Reading a nanobody interface on the sulfur carrier protein ThiS

The surface this nanobody covers on ThiS, a sulfur carrier protein from Victivallales, combines a hydrophobic patch on strands and loops, several glutamates, and the C-terminal tail. All structures and outcomes here are computed, and no measurement of affinity backs them.

Target sequence: MEILWNGVPREISGGITVAEFLAACGMKPEAVVVELNDEITGAEELCRRLNAGDRLNAFRIVAGG

Starting nanobody: QVQLQESGGGLVQAGGSLRLSCAVSGITASSANVYWYRQAPGKQRELVAIIRSDGSTAYADSAKGRFTISRDNTKNTVYLQMDNLKPEDTAVYYCNARYDGRNYWGQGTQVTVSS

Backbone model:
């Protein structure tokens, strides 16, 4: 299936979750802000399975100091 | 109903400073995570800074060291202090509050940094 990953088409395995996809991309959830379909997500959305046509963005963050 | 209103944008020369305000109504700002985003013409919007309900902050790499997010609970307002501004900081700046699983967006304030 295909999603838009940071605005670019990306082929993924069917049935994977947001958390699994981010881990496969080498991203830790605490190091990013995740948007799914134009909404900032919380921890409860990370176990949601990705669907074809989903728009997923992740923005890297560094702690304020 | 939750509403966010940005203000404080304008025209500033490179190297200058601006403070943006995000006035929050309908909820207590300290009960939400509040984000600043920006969108330059023809570009995808991008995260700038976060202040969480517990007061912790985080920044995009492009903002770290130049921008400071803060909250004044007596005014129910979140600020973005922007220092050492560069032309590439030119964008419409939006605040977002994430509260009770929902996202609320303001309408944006224009920041223009001239060389």
């Amino acid at each position: 299936m295909e999603i838009l990953w940071n605005g670019v088409p990306r082929e993924i395995s069917g049935g994977i979750t947001v958390a699994e996809f981010l881990a496969a991309c080498g991203m830790k959830p605490e190091a990013v802000v995740v948007e799914l379909n134009d909404e900032i997500t919380g921890a409860e959305e990370l176990c949601r399975r990705l669907n074809a046509g989903d728009r997923l963005n992740a923005f890297r963050i560094v702690a304020g100091g | 109903q939750v509403q966010l209103q940005e203000s404080g944008g304008g025209l500033v020369q490179a190297g200058g400073s601006l403070r943006l305000s995000c006035a929050v109504s309908g909820i207590t700002a300290s009960s939400a995570n509040v984000y600043w985003y920006r969108q330059a013409p023809g570009k995808q919007r991008e995260l700038v800074a976060i202040i969480r309900s517990d007061g912790s902050t985080a920044y995009a790499d492009s903002a770290k060291g130049r921008f400071t997010i803060s909250r004044d609970n007596t005014k129910n307002t979140v600020y973005l202090q922007m220092d050492n501004l560069k032309p590439e900081d030119t964008a419409v700046y939006y605040c977002n509050a994430r509260y009770d699983g929902r996202n609320y967006w303001g309408q944006g304030t224009q920041v223009t940094v001239s060389s």

Residues are numbered sequentially along each chain, not by an antibody scheme. Each mutant is compared with the parent sequence, meaning the best design so far.

Problem: What happens when the binder takes Y35L in CDR1 and R98H in CDR3?

Solution: The mutant is predicted to bind worse. Leu35 still lies against the target's Val33 and Ile40, as tyrosine did. The binder's Arg98, however, had a salt bridge to the target's Glu44, a hydrogen bond to its Ile40 backbone and contact with its Thr41, whereas His98 only rests on Ile40. The shorter reach is a plausible cause, though the changes are not separated.

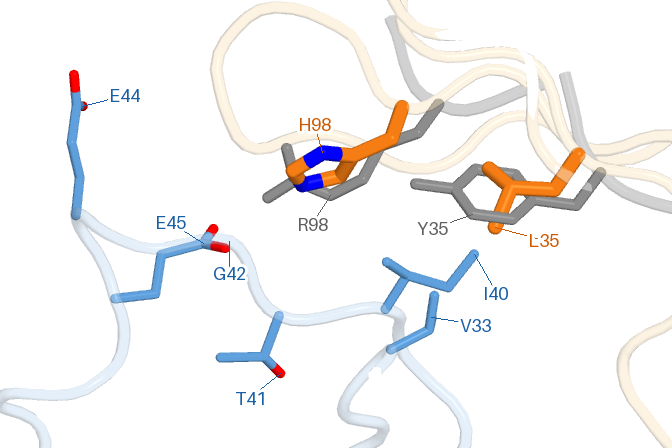
Y35L and R98H near the target's Val33, Ile40 and Glu44, with old side chains in gray, new ones in orange and target residues in blue. These views use one predicted model apiece and draw its polar contacts as dashes; the text counts only contacts that most of the models share.

Problem: How does the binder fare with R52F and A58E, both in CDR2?

Solution: It is a far poorer predicted binder, with no reliable placement on the target. In the parent, Arg52 only grazes the target's Ile61, while Ala58 sits against it. A charged glutamate may be unwelcome beside that hydrophobic side chain, but this remains a guess.

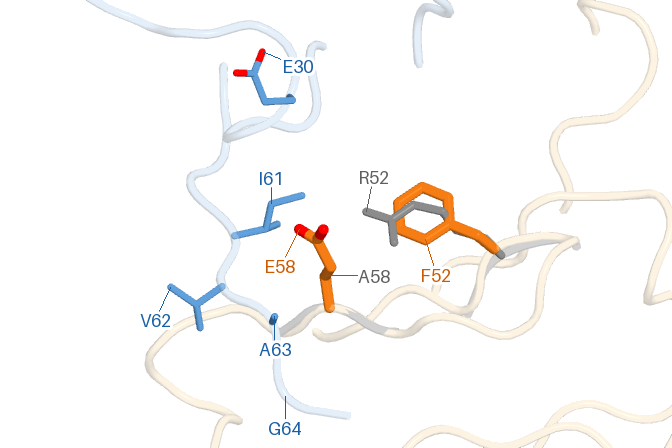
R52F and A58E near the target's Glu30, Ile61 and Val62.

Problem: What is the effect of Y35H together with R98L?

Solution: The pair is predicted to impair binding. The binder's His35 keeps the target's Ile40 but loses Val33. Its Leu98 merely brushes the target's loop from Ile40 to Gly42, and an aliphatic side chain cannot replace arginine's salt bridge or donate a hydrogen bond. Either loss could matter.

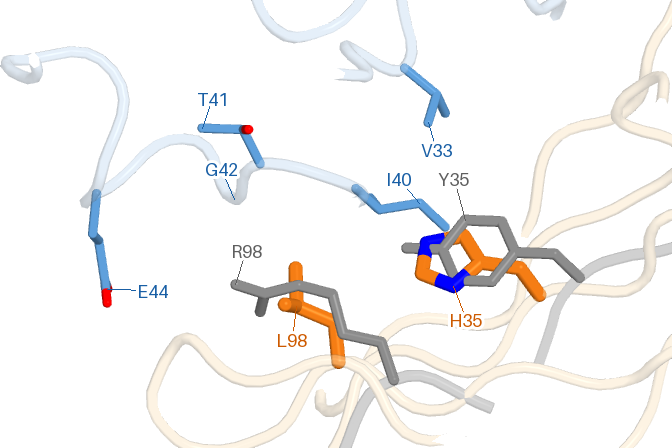
Y35H and R98L beside the target's Val33, Ile40, Thr41 and Glu44.

Problem: What does Y59L, in CDR2, do alone?

Solution: It is predicted to destabilize the complex. Like tyrosine, Leu59 bonds backbone to backbone with the target's Val62 and touches Gly64. Elsewhere, the binder's Thr57 gains a hydrogen bond to the target's Gly65, but its Lys64 loses one to the Ala63 backbone, and its Asn103 stops packing against Glu39. Tyrosine may hold the target's tail in a more favorable position.

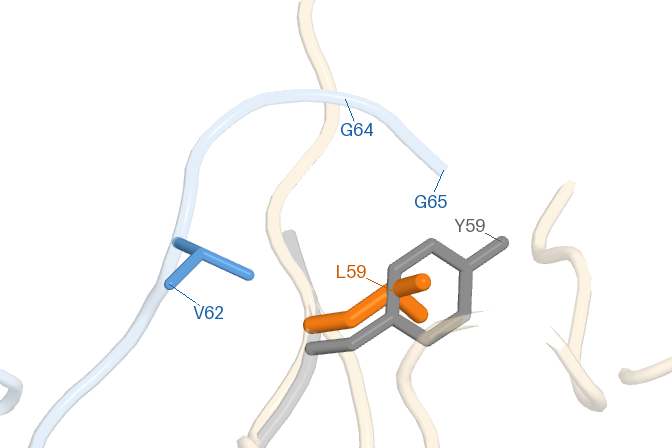
Y59L next to the target's Val62, Gly64 and Gly65.

Problem: Does Y35F combined with Y59V help or hurt?

Solution: This mutant is predicted to bind worse. Phe35 preserves contact with the target's Val33 and Ile40. Val59 keeps the backbone bond to the target's Val62 but leans on Gly65 instead of Gly64. The gains and losses elsewhere match those of Y59L, which casts suspicion on position 59 without clearing Y35F.

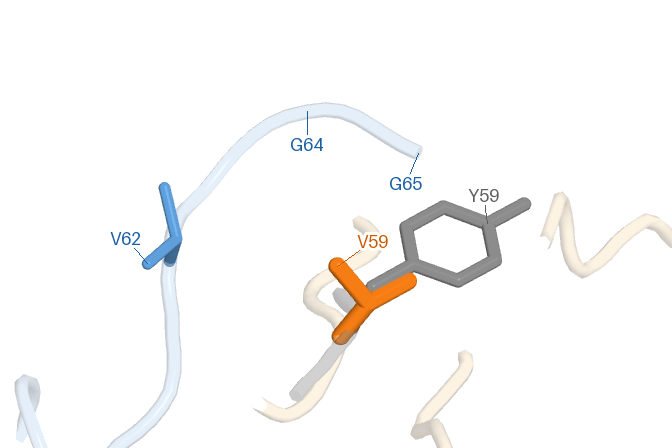
Y59V beside the target's Val62, Gly64 and Gly65.

Problem: What if Y59L is joined by N103F in CDR3?

Solution: Predicted binding is much worse, and no trustworthy pose emerges. The parent's Asn103 hydrogen-bonds to the target's Glu39 and to the Ile40 backbone, which a phenylalanine side chain cannot do. Since Y59L alone does less harm, N103F appears to add to the damage.

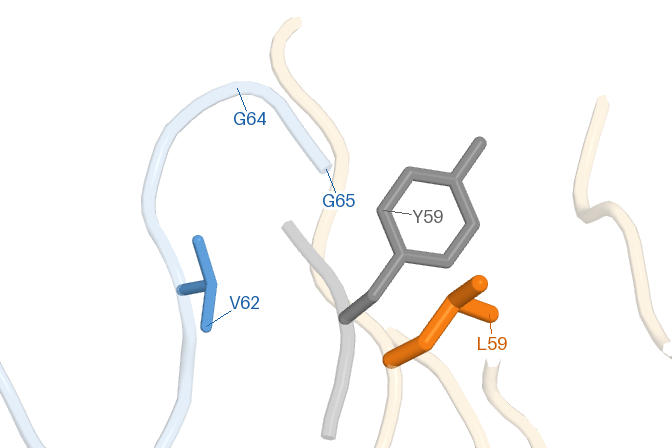
Y59L with the target's Val62, Gly64 and Gly65.

Problem: How do Y59F and R98V compare with the parent?

Solution: They make a poorer predicted binder. Phe59 reproduces tyrosine's contacts with the target's Val62 and Gly64. Val98 touches only the target's Ile40, giving up arginine's polar interactions. The visible loss is at position 98, although the missing hydroxyl at 59 could also contribute.

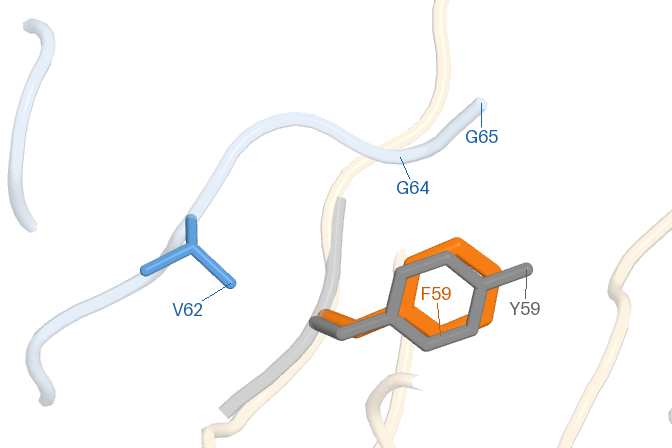
Y59F alongside the target's Val62, Gly64 and Gly65.

Problem: What follows from R98Y and G101S, both in CDR3?

Solution: Together they are predicted to improve binding. Tyr98 gives up the salt bridge but lies along the target's Ile40, Gly42 and Glu44, hydrogen-bonding to Glu44 and the Gly42 backbone. Where glycine had no lasting contact, Ser101 hydrogen-bonds to the target's Glu44 and touches Glu45. Hydroxyls are good donors to carboxylates, so neutral side chains can evidently suit this acidic helix. The credit cannot be divided, and both changes enter the parent sequence.

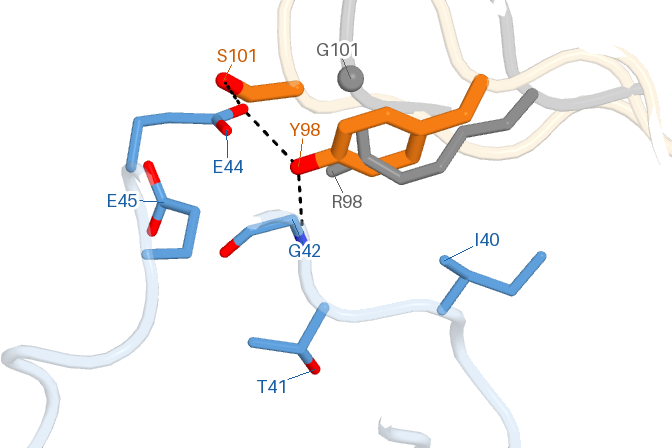
R98Y and G101S by the target's Ile40, Gly42, Glu44 and Glu45.

Problem: What comes of Y35E with Y59G in this new parent?

Solution: The mutant is predicted to bind far worse, and its position on the target is uncertain. Y35E would put a charge where tyrosine covered the target's hydrophobic Val33 and Ile40. Y59G removes a side chain beside the tail and may loosen the backbone that pairs with it. Either could be costly.

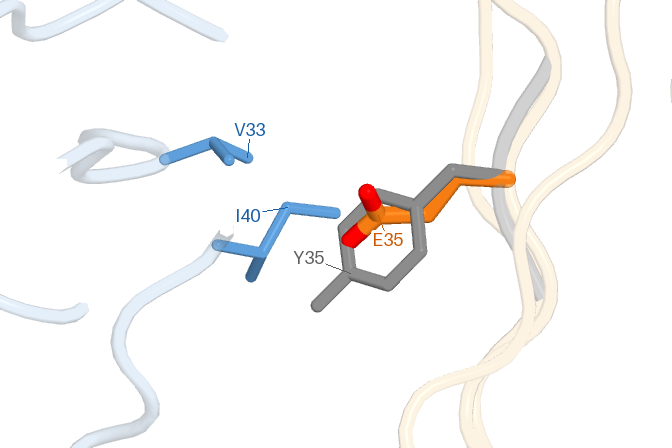
Y35E, overlaid on the parent's pose, with the target's Val33 and Ile40.

Problem: How does CDR2 respond to T57N and Y59E?

Solution: The changes are predicted to destabilize the complex severely. Asn57 retains threonine's backbone bond to the target's Gly64 and now packs there too. Glu59 still bonds to the target's Val62 but leaves Gly64, and the binder's Ile50 loses the target's Val33 and Ile61. Backbone pairing thus seems insufficient when the surrounding packing slips.

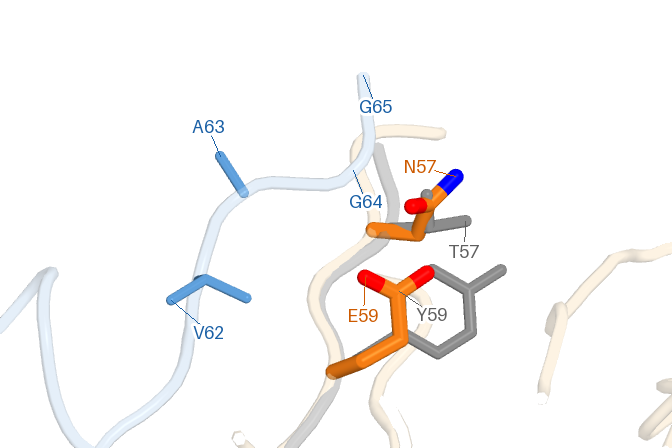
T57N and Y59E along the target's tail, from Val62 to Gly65.

Problem: What do Y59P and Y98H do together?

Solution: They are predicted to impair binding greatly. Pro59 stays bonded to the target's Val62 and packs there instead of on Gly64. The binder's Asp61 gains a backbone bond with the target's Arg60, but its Thr57 and Lys64 lose their bonds to the tail. His98 hydrogen-bonds to the target's Ile40 backbone and Glu45 while abandoning Gly42 and Glu44. With both ends of the interface rearranged, neither change can be singled out.

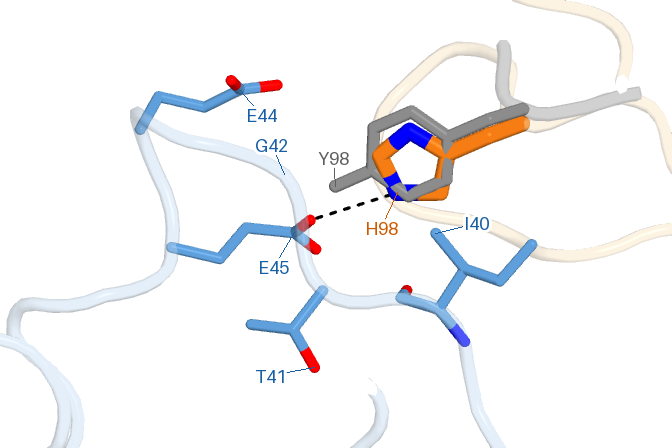
Y98H near the target's Ile40, Gly42, Glu44 and Glu45.

Problem: What is the result of I50L in CDR2 with D100R in CDR3?

Solution: The mutant is a better predicted binder and becomes the parent sequence. The contacts do not explain why. Leu50 keeps the target's Ile61 but loses Val33, and neither Asp100 nor Arg100 touches the target consistently. Reversing a negative charge might help near an acidic surface, but that idea is not tested separately.

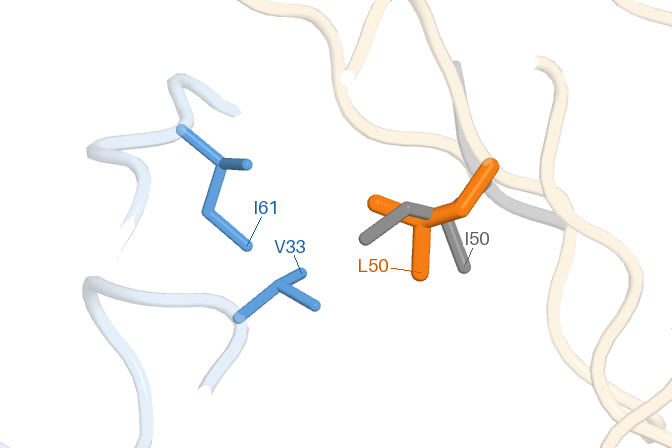
I50L with the target's Val33 and Ile61.

Problem: What happens when Y98F removes a single hydroxyl from CDR3?

Solution: The change is predicted to impair binding. Phe98 still covers the target's Ile40 and Gly42, but the hydrogen bonds to Gly42 and Glu44 disappear, along with the packing against Glu44. Because the change stands alone, it is good evidence that tyrosine's hydroxyl matters as well as its ring.

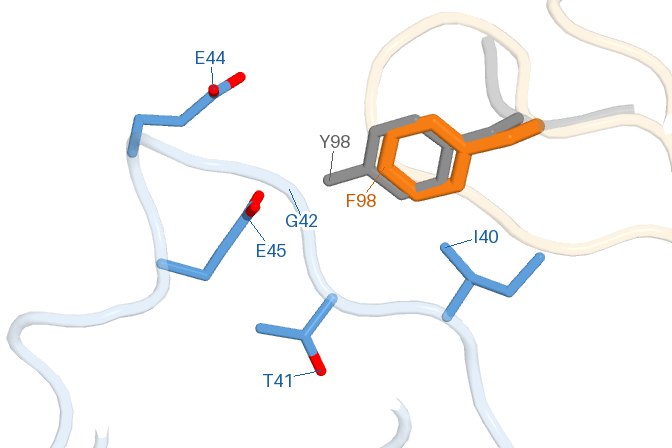
Y98F facing the target's Ile40, Gly42 and Glu44.

Problem: How does the binder take Y35L with Y59W?

Solution: It is predicted to bind much worse. Leu35 maintains contact with the target's Val33 and Ile40. Trp59 keeps tyrosine's contacts and adds the target's Ala63, while the binder's Lys64 loses its hydrogen bond to that residue. The larger ring may disturb the tail, but these modest shifts hardly account for so large a drop.

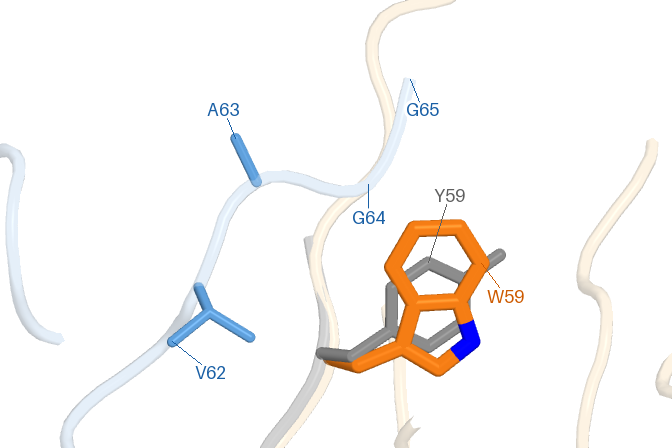
Y59W beside the target's Val62, Ala63 and Gly64.

Problem: What does N96P do at the start of CDR3?

Solution: It is predicted to stabilize the complex. Pro96 rests on the target's Ile40, as asparagine did. The gain appears at the binder's Tyr98, which now also touches the target's Thr41 and Glu45 and hydrogen-bonds to Glu45. Proline restricts the backbone and may set the loop in a shape that presents tyrosine better. The parent sequence adopts this change.

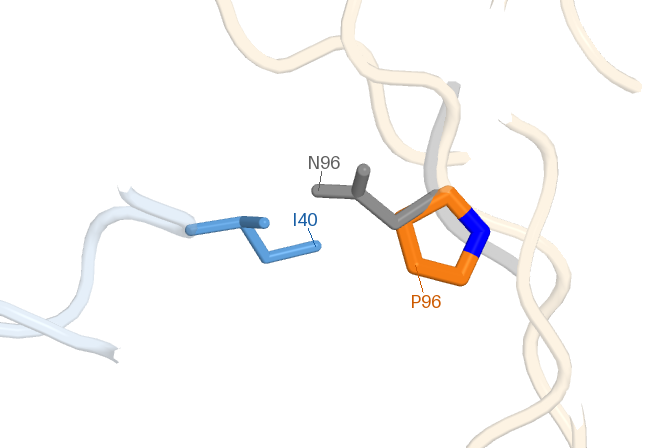
N96P against the target's Ile40.

Problem: What is the effect of A58Q in CDR2 with S101Y in CDR3?

Solution: The mutant is a poorer predicted binder. Gln58 keeps the target's Ile61, adds Val62 and hydrogen-bonds to the Glu30 backbone, while the binder's Leu47 replaces Leu50 against Ile61. Tyr101 lies on the target's Glu44 and Glu45 but lacks serine's hydrogen bond to Glu44. That loss or the repacking around Ile61 may outweigh the added contacts.

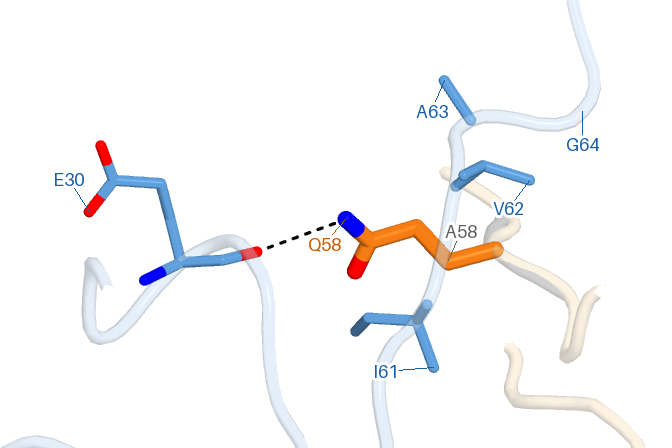
A58Q near the target's Glu30, Ile61 and Val62.

The best design carries I50L, N96P, R98Y, D100R and G101S. It is predicted to bind far better than the starting nanobody, and its modelled interface is a confident one.

Final sequence: QVQLQESGGGLVQAGGSLRLSCAVSGITASSANVYWYRQAPGKQRELVALIRSDGSTAYADSAKGRFTISRDNTKNTVYLQMDNLKPEDTAVYYCPAYYRSRNYWGQGTQVTVSS

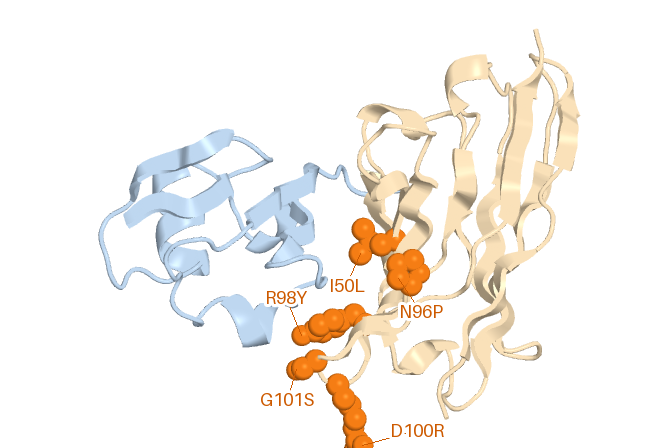
The final complex, with the target in pale blue, the binder in pale orange and the side chains that differ from the start as orange spheres.

The predictions favor covering the target's hydrophobic Val33, Ile40, Phe59 and Ile61 with aromatic or nonpolar side chains, here the binder's Tyr35, Tyr37, Leu47, Leu50, Ala58 and Pro96. The binder's Tyr37 and Arg45, never varied, meet the target's Glu35 with a hydrogen bond and a salt bridge. The target's tail pairs with the backbone of the binder's Thr57 and Tyr59, and tyrosine is the safest choice at 59, since every mutant replacing it is predicted to bind worse.

At the target's Glu44 and Glu45, the predictions favor hydrogen-bond donors: tyrosine at binder position 98, supported by proline at 96, and serine at 101. Asn103 offers a further polar link to the target's Ile40 backbone. The predictions disfavor removing the hydroxyl of Tyr98. Less firmly, because those changes come in pairs, they also disfavor short aliphatic residues at 98, glutamate at 35, 58 or 59, and bulky rings at 101 or 103.